Engineer: The target is a bacterial KilA-N DNA-binding domain-containing protein: MKITIPAEIVEERIFLIRGVKVMIDRDLAELYGVETKYLNRQVKRNIDRFPKEFMLQLSLEEKNELVTNWHRFESMKHSTKLPYGFTENGVAMLATVLRSDRAIKISIHIIKTFVKLRQVISTHKELASQLSKLEDKVDNHDSSIKAIFEAIQQLLEQPKKSRKRIGYKINER

The starting design is a 67-residue minibinder: MSEATKRQIRLDYRNARILKREIRILENILDTQPLGKEESAAIKTAVGMKEFDARANEIFAEWLEEQ

This is the structural model for those sequences.
């Protein structure tokens, strides 16, 4: 099967929760063509494969924010269940526990979007870190350099799509 | 198909083979070593990520063969 999910559709389904980019379980279930209940059952059966870095459970406040701001989540309003959010690694792991080539193909498309968004943020974060280190070394009270660094950092802190290289350019915890 | 494409197909299948070998090593550790719960879970997580990467490489290679 050829997977033709527009990148824009995937990008609209990635949320920032507690500083972490995630996709919500029901959005993933829709993309995989399975029921949310089935997806969550497979996660529970394989819970050892989902450390806290791969998935989080939304708080009631976070769930309510989704329901308030996105119409497609309106049906969760009356549910007592708190949805899960999955990181890019969590999405990769979901594909393996669903045990289908279709799930893997869909996850590749989703992860490309996470990686793209992460690469953009990582590049800006790295530049901001470099500028911060240079600012700390510059001990010049009249320094237009300091003013320039602050202006650049201000521009870099605006939201951007992420960009990622496979597994090596990581200088983060 | 181009020689560059043929080379990429070979590399993708080679990468998958290497990952599958690594999976076998990790699975043998799971089967034969006295592991704590946290250690076992970490290895299972690593196996799952390598399974994804291996199958992704194969899928890309198969897609290239169909072009």
């Amino acid at each position: 099967m050829k997977i033709t999910i527009p990148a824009e559709i995937v990008e609209e389904r990635i949320f920032l929760i507690r500083g972490v980019k995630v996709m919500i379980d029901r959005d993933l279930a829709e993309l995989y063509g399975v029921e949310t209940k089935y997806l969550n059952r497979q996660v529970k059966r394989n819970i050892d494969r989902f450390p806290k870095e791969f998935m989080l459970q939304l708080s009631l406040e976070e769930k309510n924010e989704l329901v308030t701001n996105w119409h497609r989540f309106e049906s969760m309003k009356h549910s007592t269940k708190l949805p899960y959010g999955f990181t890019e690694n969590g999405v990769a792991m979901l594909a393996t526990v669903l045990r289908s080539d279709r799930a893997i193909k869909i996850s590749i498309h989703i992860i490309k979007t996470f990686v793209k968004l992460r690469q953009v943020i990582s590049t800006h974060k790295e530049l901001a870190s470099q500028l911060s280190k240079l600012e700390d070394k510059v001990d010049n009270h009249d320094s237009s350099i300091k003013a320039i660094f602050e202006a650049i950092q201000q521009l870099l802190e605006q939201p951007k799509k992420s960009r990622k290289r496979i597994g090596y350019k990581i200088n983060e915890r | 198909m181009s020689e560059a494409t043929k080379r990429q197909i070979r590399l993708d299948y080679r990468n998958a083979r290497i990952l599958k070998r690594e999976i076998r090593i990790l699975e043998n550790i799971l089967d034969t070593q006295p592991l704590g719960k946290e250690e076992s879970a970490a290895i299972k997580t690593a196996v799952g990520m390598k399974e994804f990467d291996a199958r992704a490489n194969e899928i890309f290679a198969e897609w290239l063969e169909e072009q």

Where do they meet?

Analyst: Every structure and binding outcome here is a computer prediction, not a measurement. The binder's second helix lies across a largely nonpolar patch with charged edges. In the middle, binder M49 rests against target F54, N89, A92 and M93, while binder F52 sits among target A92, A95, I104, S107, I108 and I111. Target D48 and R49 mark one edge, D101 and K105 the other.

Engineer: What comes of A41L with K44Y in the binder?

Analyst: That variant is expected to be a weaker binder. Originally A41 touches target D48 and K44 forms a salt bridge with it; afterward there is no reliable pose. Tyrosine cannot supply the positive charge, a plausible cost, though the larger leucine may also matter.

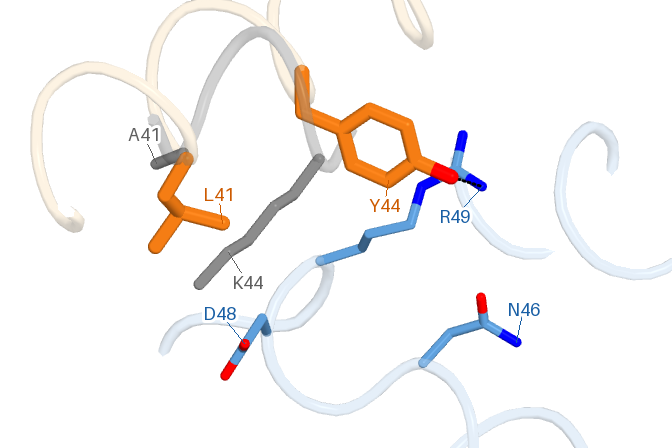
K44Y and A41L near target N46, D48 and R49, with old side chains gray, new ones orange and target residues blue. Here and below, any dashes link polar atoms that lie close in one sampled model; the text follows the consensus of the predictions, so the two can differ.

Engineer: And I59A?

Analyst: A weaker binder is predicted again. I59 lies against target I104 and K105, and alanine is probably too short to cover them, although the variant cannot be placed with confidence.

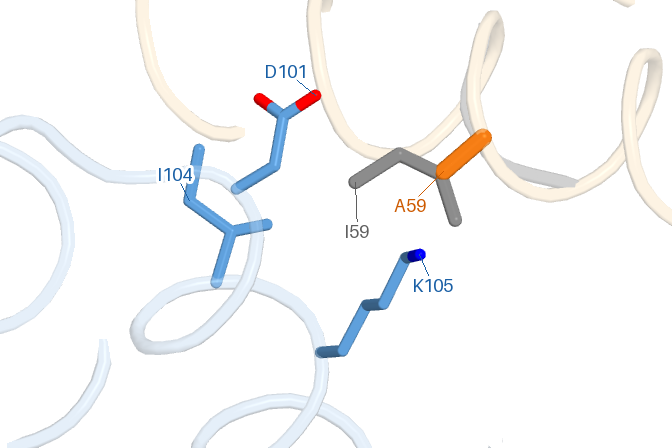
I59A, overlaid on the earlier pose, with target D101, I104 and K105.

Engineer: How about T45P with E51R?

Analyst: Expected binding weakens. T45 hydrogen-bonds to the backbone of target D48 and touches P51 and F54, while E51 pairs with target R49 and touches T96. The new contacts are uncertain. Proline lacks the hydroxyl and can distort a helix, and arginine would face a like charge, so either could hurt.

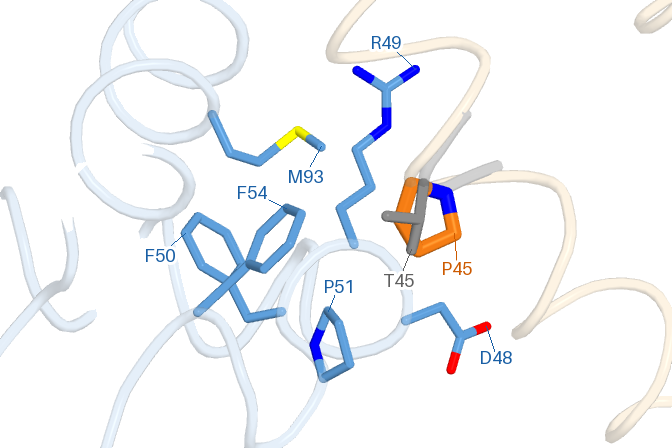
T45P, overlaid on the earlier pose, near target D48, P51 and F54.

Engineer: What does F52V do?

Analyst: It is expected to make a weaker binder, with no dependable pose. Valine is nonpolar, but it probably cannot fill the space the ring occupies between target A92, I104 and I111. The starting design remains the template, the best so far and the base for further changes.

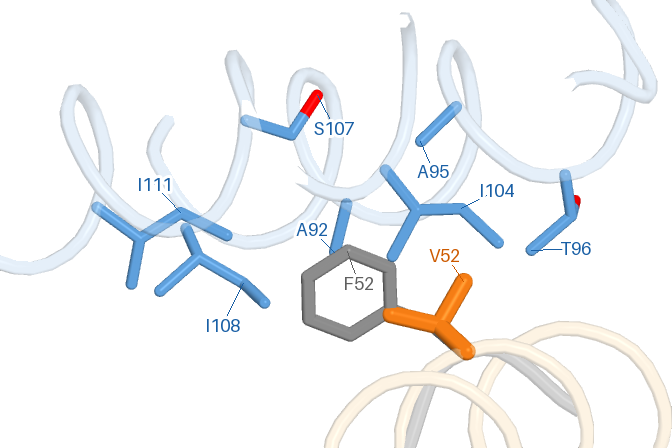
F52V, overlaid on the earlier pose, among target A92, I104, I108 and I111.

Engineer: What about D53N with F60E?

Analyst: This variant is expected to be a stronger binder and becomes the template. Both positions are on the second helix, and neither keeps steady contact with the target before or after, so contacts do not explain the gain.

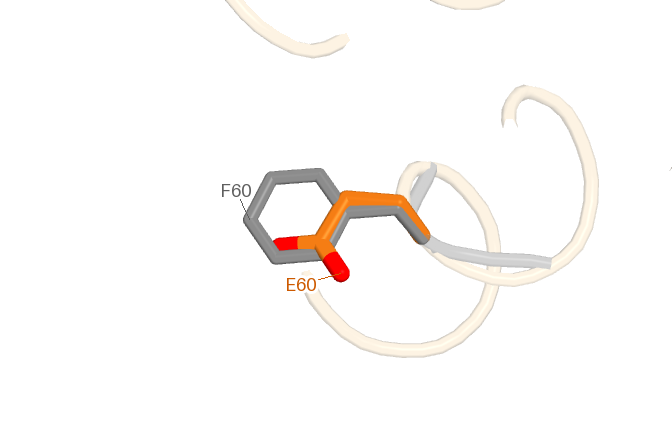
F60E, with the old binder overlaid on the new pose and no target residue close enough to draw.

Engineer: Suppose I25A, M49E and E51M come together?

Analyst: The prediction is a far weaker binder, without a trustworthy pose. Glutamate at 49 would bring a charge against target F54 and M93, and methionine at 51 cannot keep the salt bridge to target R49. I25, on the first helix, has no regular target contact, but shortening it could affect the fold.

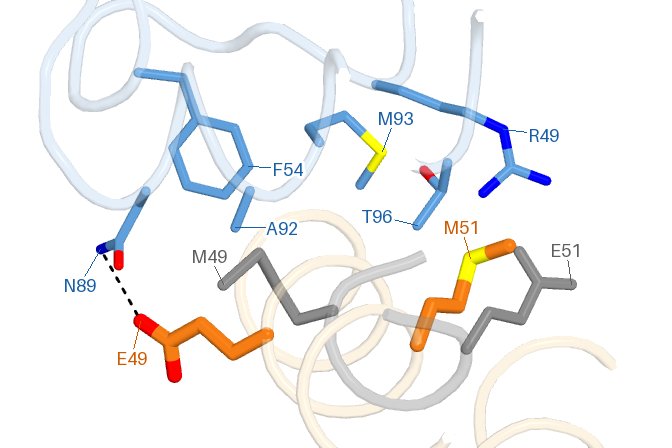
M49E and E51M near target R49, F54, M93 and T96.

Engineer: How does W63E fare?

Analyst: It is expected to give a stronger binder, and it is kept. In the template, W63 leans on target K2; E63 only grazes target K105, and the pose shifts. Glutamate may suit the nearby lysine, or losing the bulky ring may let the binder settle differently.

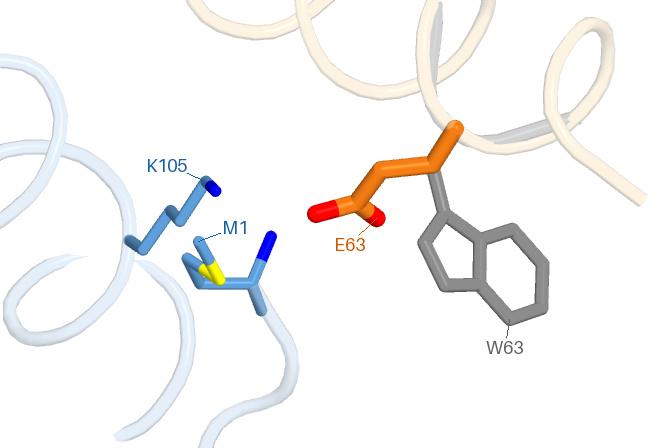
W63E, with the old binder overlaid on the new pose, alongside target M1 and K105.

Engineer: And R14K, I18D and A41N?

Analyst: Predicted binding is about the same, so the template stays. Positions 14 and 18, on the first helix, hold no lasting target contact in either form. N41 touches target D48 as alanine does, although the pose moves.

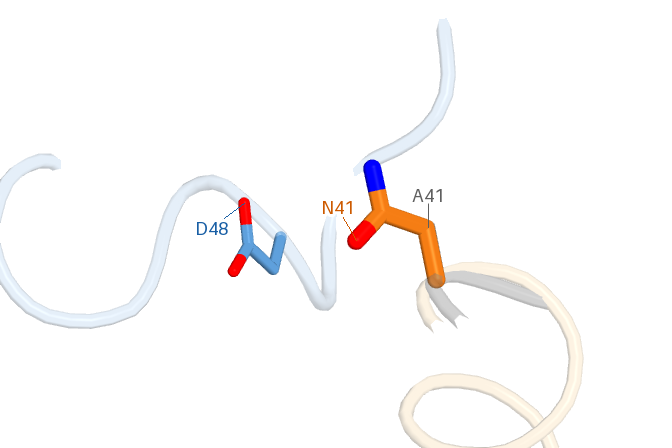
A41N beside target D48.

Engineer: What happens with E22Q and A46Q?

Analyst: A stronger binder is expected, and both changes carry forward. One removes a charge from the first helix, and the other adds a polar side chain to the second. Neither position engages the target consistently, before or after, leaving the cause unclear.

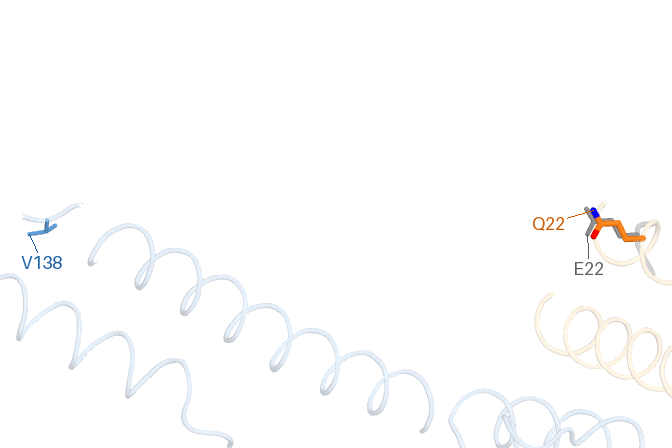
E22Q with target V138.

Engineer: What of G48S, F52L and E63F?

Analyst: Together they are expected to make a much weaker binder, whose placement is uncertain. In the template, the G48 backbone hydrogen-bonds to target T96, F52 fills the central patch and E63 brushes target K105. Serine might crowd that close approach, leucine might fit less well than the ring, and F63 puts an aromatic group back where glutamate is favored over tryptophan.

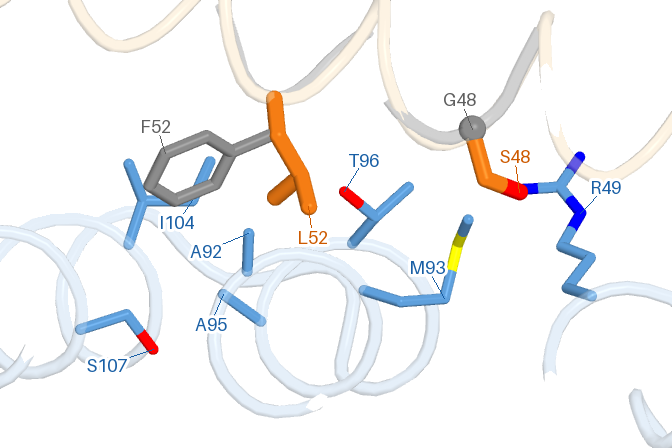
F52L and G48S, overlaid on the earlier pose, near target A92, T96 and I104.

Engineer: How about Q8K with V47I?

Analyst: Expected binding is essentially unchanged, and neither is adopted. Position 8 has no stable target contact either way, and both valine and isoleucine at 47 merely skim target R49.

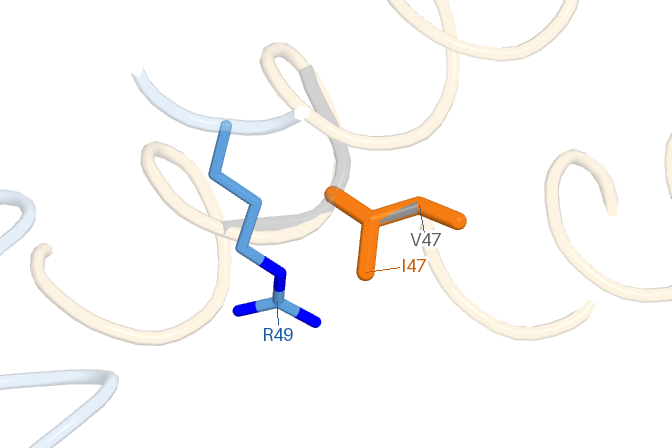
V47I beside target R49.

Engineer: What does I59A do on the current template?

Analyst: Here it is expected to yield a far weaker binder. Where I59 sits against target I104 and K105, A59 scarcely reaches K105 and I108. As a lone change, it suggests that nonpolar bulk matters at this end of the interface.

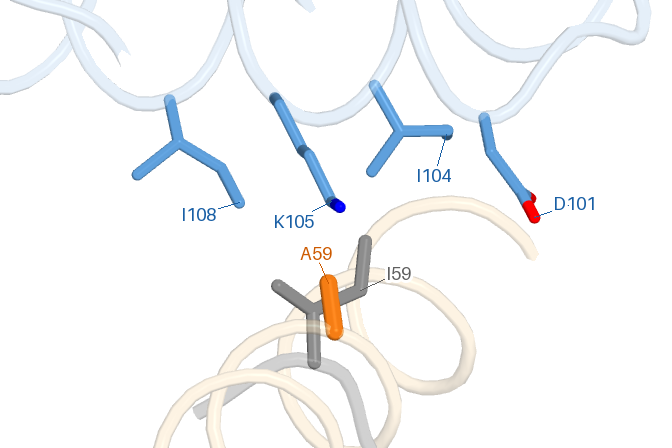
I59A with target D101, I104, K105 and I108.

Engineer: And K44E, E51A and R55Q?

Analyst: Predicted binding is much weaker, and no clear pose emerges. The original residues form salt bridges with target D48, R49 and D101, respectively, and R55 also touches target I104. Losing all three pairings is a likely cause, but their separate shares are unknown.

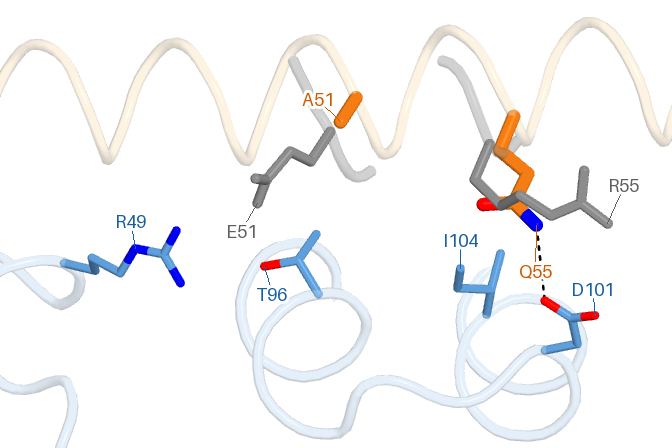
R55Q and E51A with target R49, T96, D101 and I104.

Engineer: What comes of F52I?

Analyst: A far weaker binder is expected, with its contacts unresolved. Like valine, isoleucine branches close to the backbone and probably cannot match the flat ring's reach from target A92 and A95 to I108 and I111. Being hydrophobic appears insufficient here.

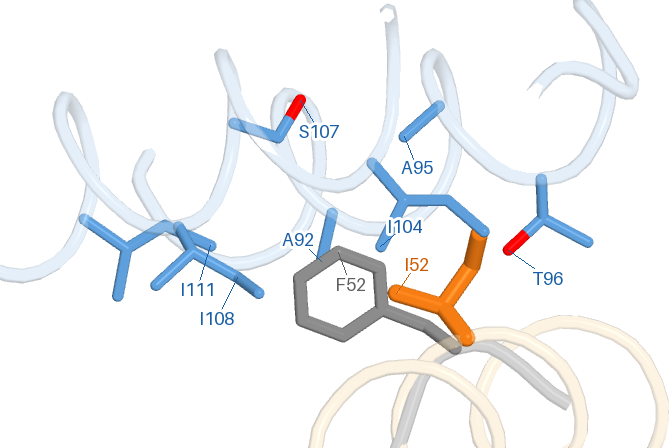
F52I, overlaid on the earlier pose, among target A92, A95, I108 and I111.

Engineer: Suppose the changes are K44M, A56I and E63I?

Analyst: That variant is expected to be a much weaker binder and cannot be positioned reliably. Methionine gives up the charge that pairs with target D48, and I63 removes the charge near target K105. A56 already touches target I108, so isoleucine may be too large there. Any of these could contribute.

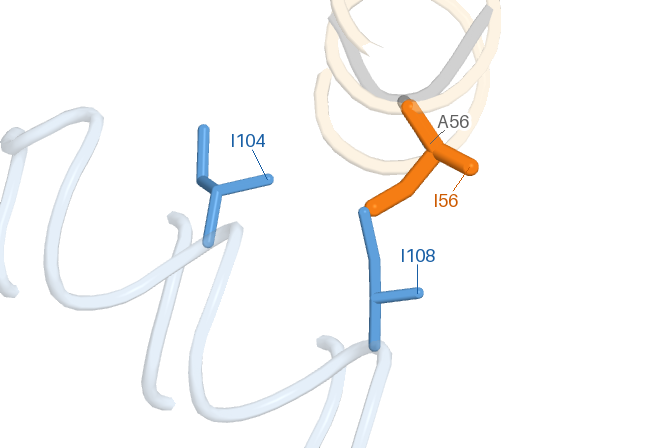
A56I, overlaid on the earlier pose, with target I104 and I108.

Engineer: How do K44E, M49L and F52H fare?

Analyst: The expectation is a far weaker binder. Position 44 trades its salt bridge with target D48 for one with R49. L49 keeps target F54, N89 and M93 but loses A92. H52 touches target A92 and I104 and hydrogen-bonds to S107, but loses A95, I108 and I111. The new polar contacts seemingly fail to repay the lost packing.

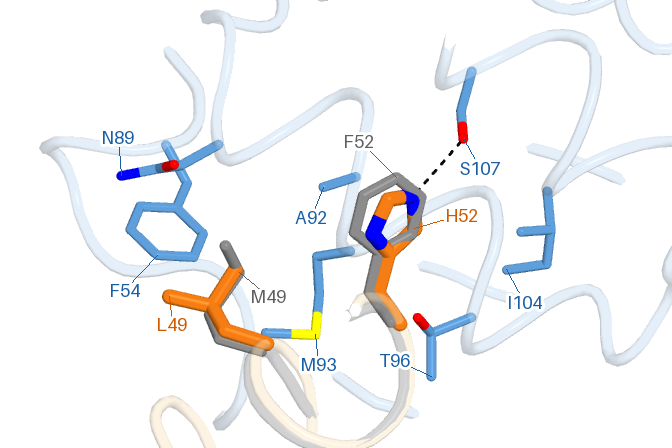
F52H and M49L near target F54, A92, M93, I104 and S107.

Engineer: What about D12N, I43T and V47I?

Analyst: This variant is expected to be a stronger binder and becomes the template. Positions 12 and 43 have no persistent target contact before or after, and 47 still just brushes target R49. Binder G48 and E51 both lose their contacts with target T96, so the interface offers no evident explanation.

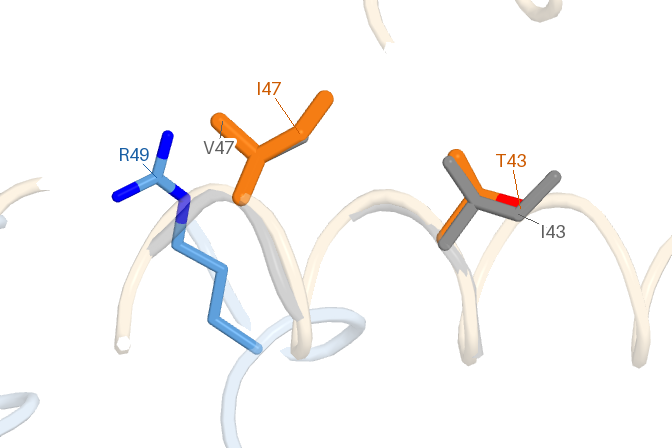
V47I and I43T with target R49.

Engineer: Which design is best overall?

Analyst: That one, carrying D12N, E22Q, I43T, A46Q, V47I, D53N, F60E and W63E. It is expected to be a far stronger binder than the start, and its interface is confidently predicted: MSEATKRQIRLNYRNARILKRQIRILENILDTQPLGKEESAATKTQIGMKEFNARANEIEAEELEEQ

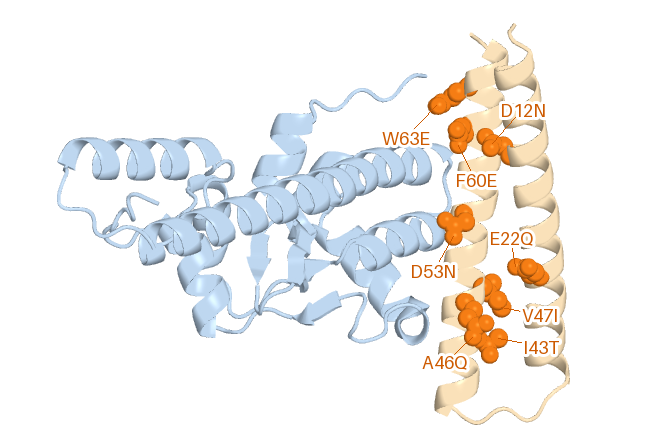
The final complex, with the target pale blue, the binder pale orange and side chains that differ from the start as orange spheres.

Engineer: So what does this target want from a binder?

Analyst: The predictions favor a helix with a nonpolar center and complementary charges on either side. Single changes give the clearest support to phenylalanine at 52, between target A92 and I111, and a substantial hydrophobic side chain at 59, against target I104 and K105. Combined changes suggest, less directly, keeping methionine at 49, small residues at 48 and 56, the hydrogen-bonding T45, and K44, E51 and R55 opposite target D48, R49 and D101.

The predicted gains come outside this core, mostly from polar replacements, often for reasons the contacts leave open. The predictions disfavor aliphatic substitutes for the ring at 52 and trimming 59, as well as combinations that put a charge at 49, place proline in the helix or remove the flanking salt bridges.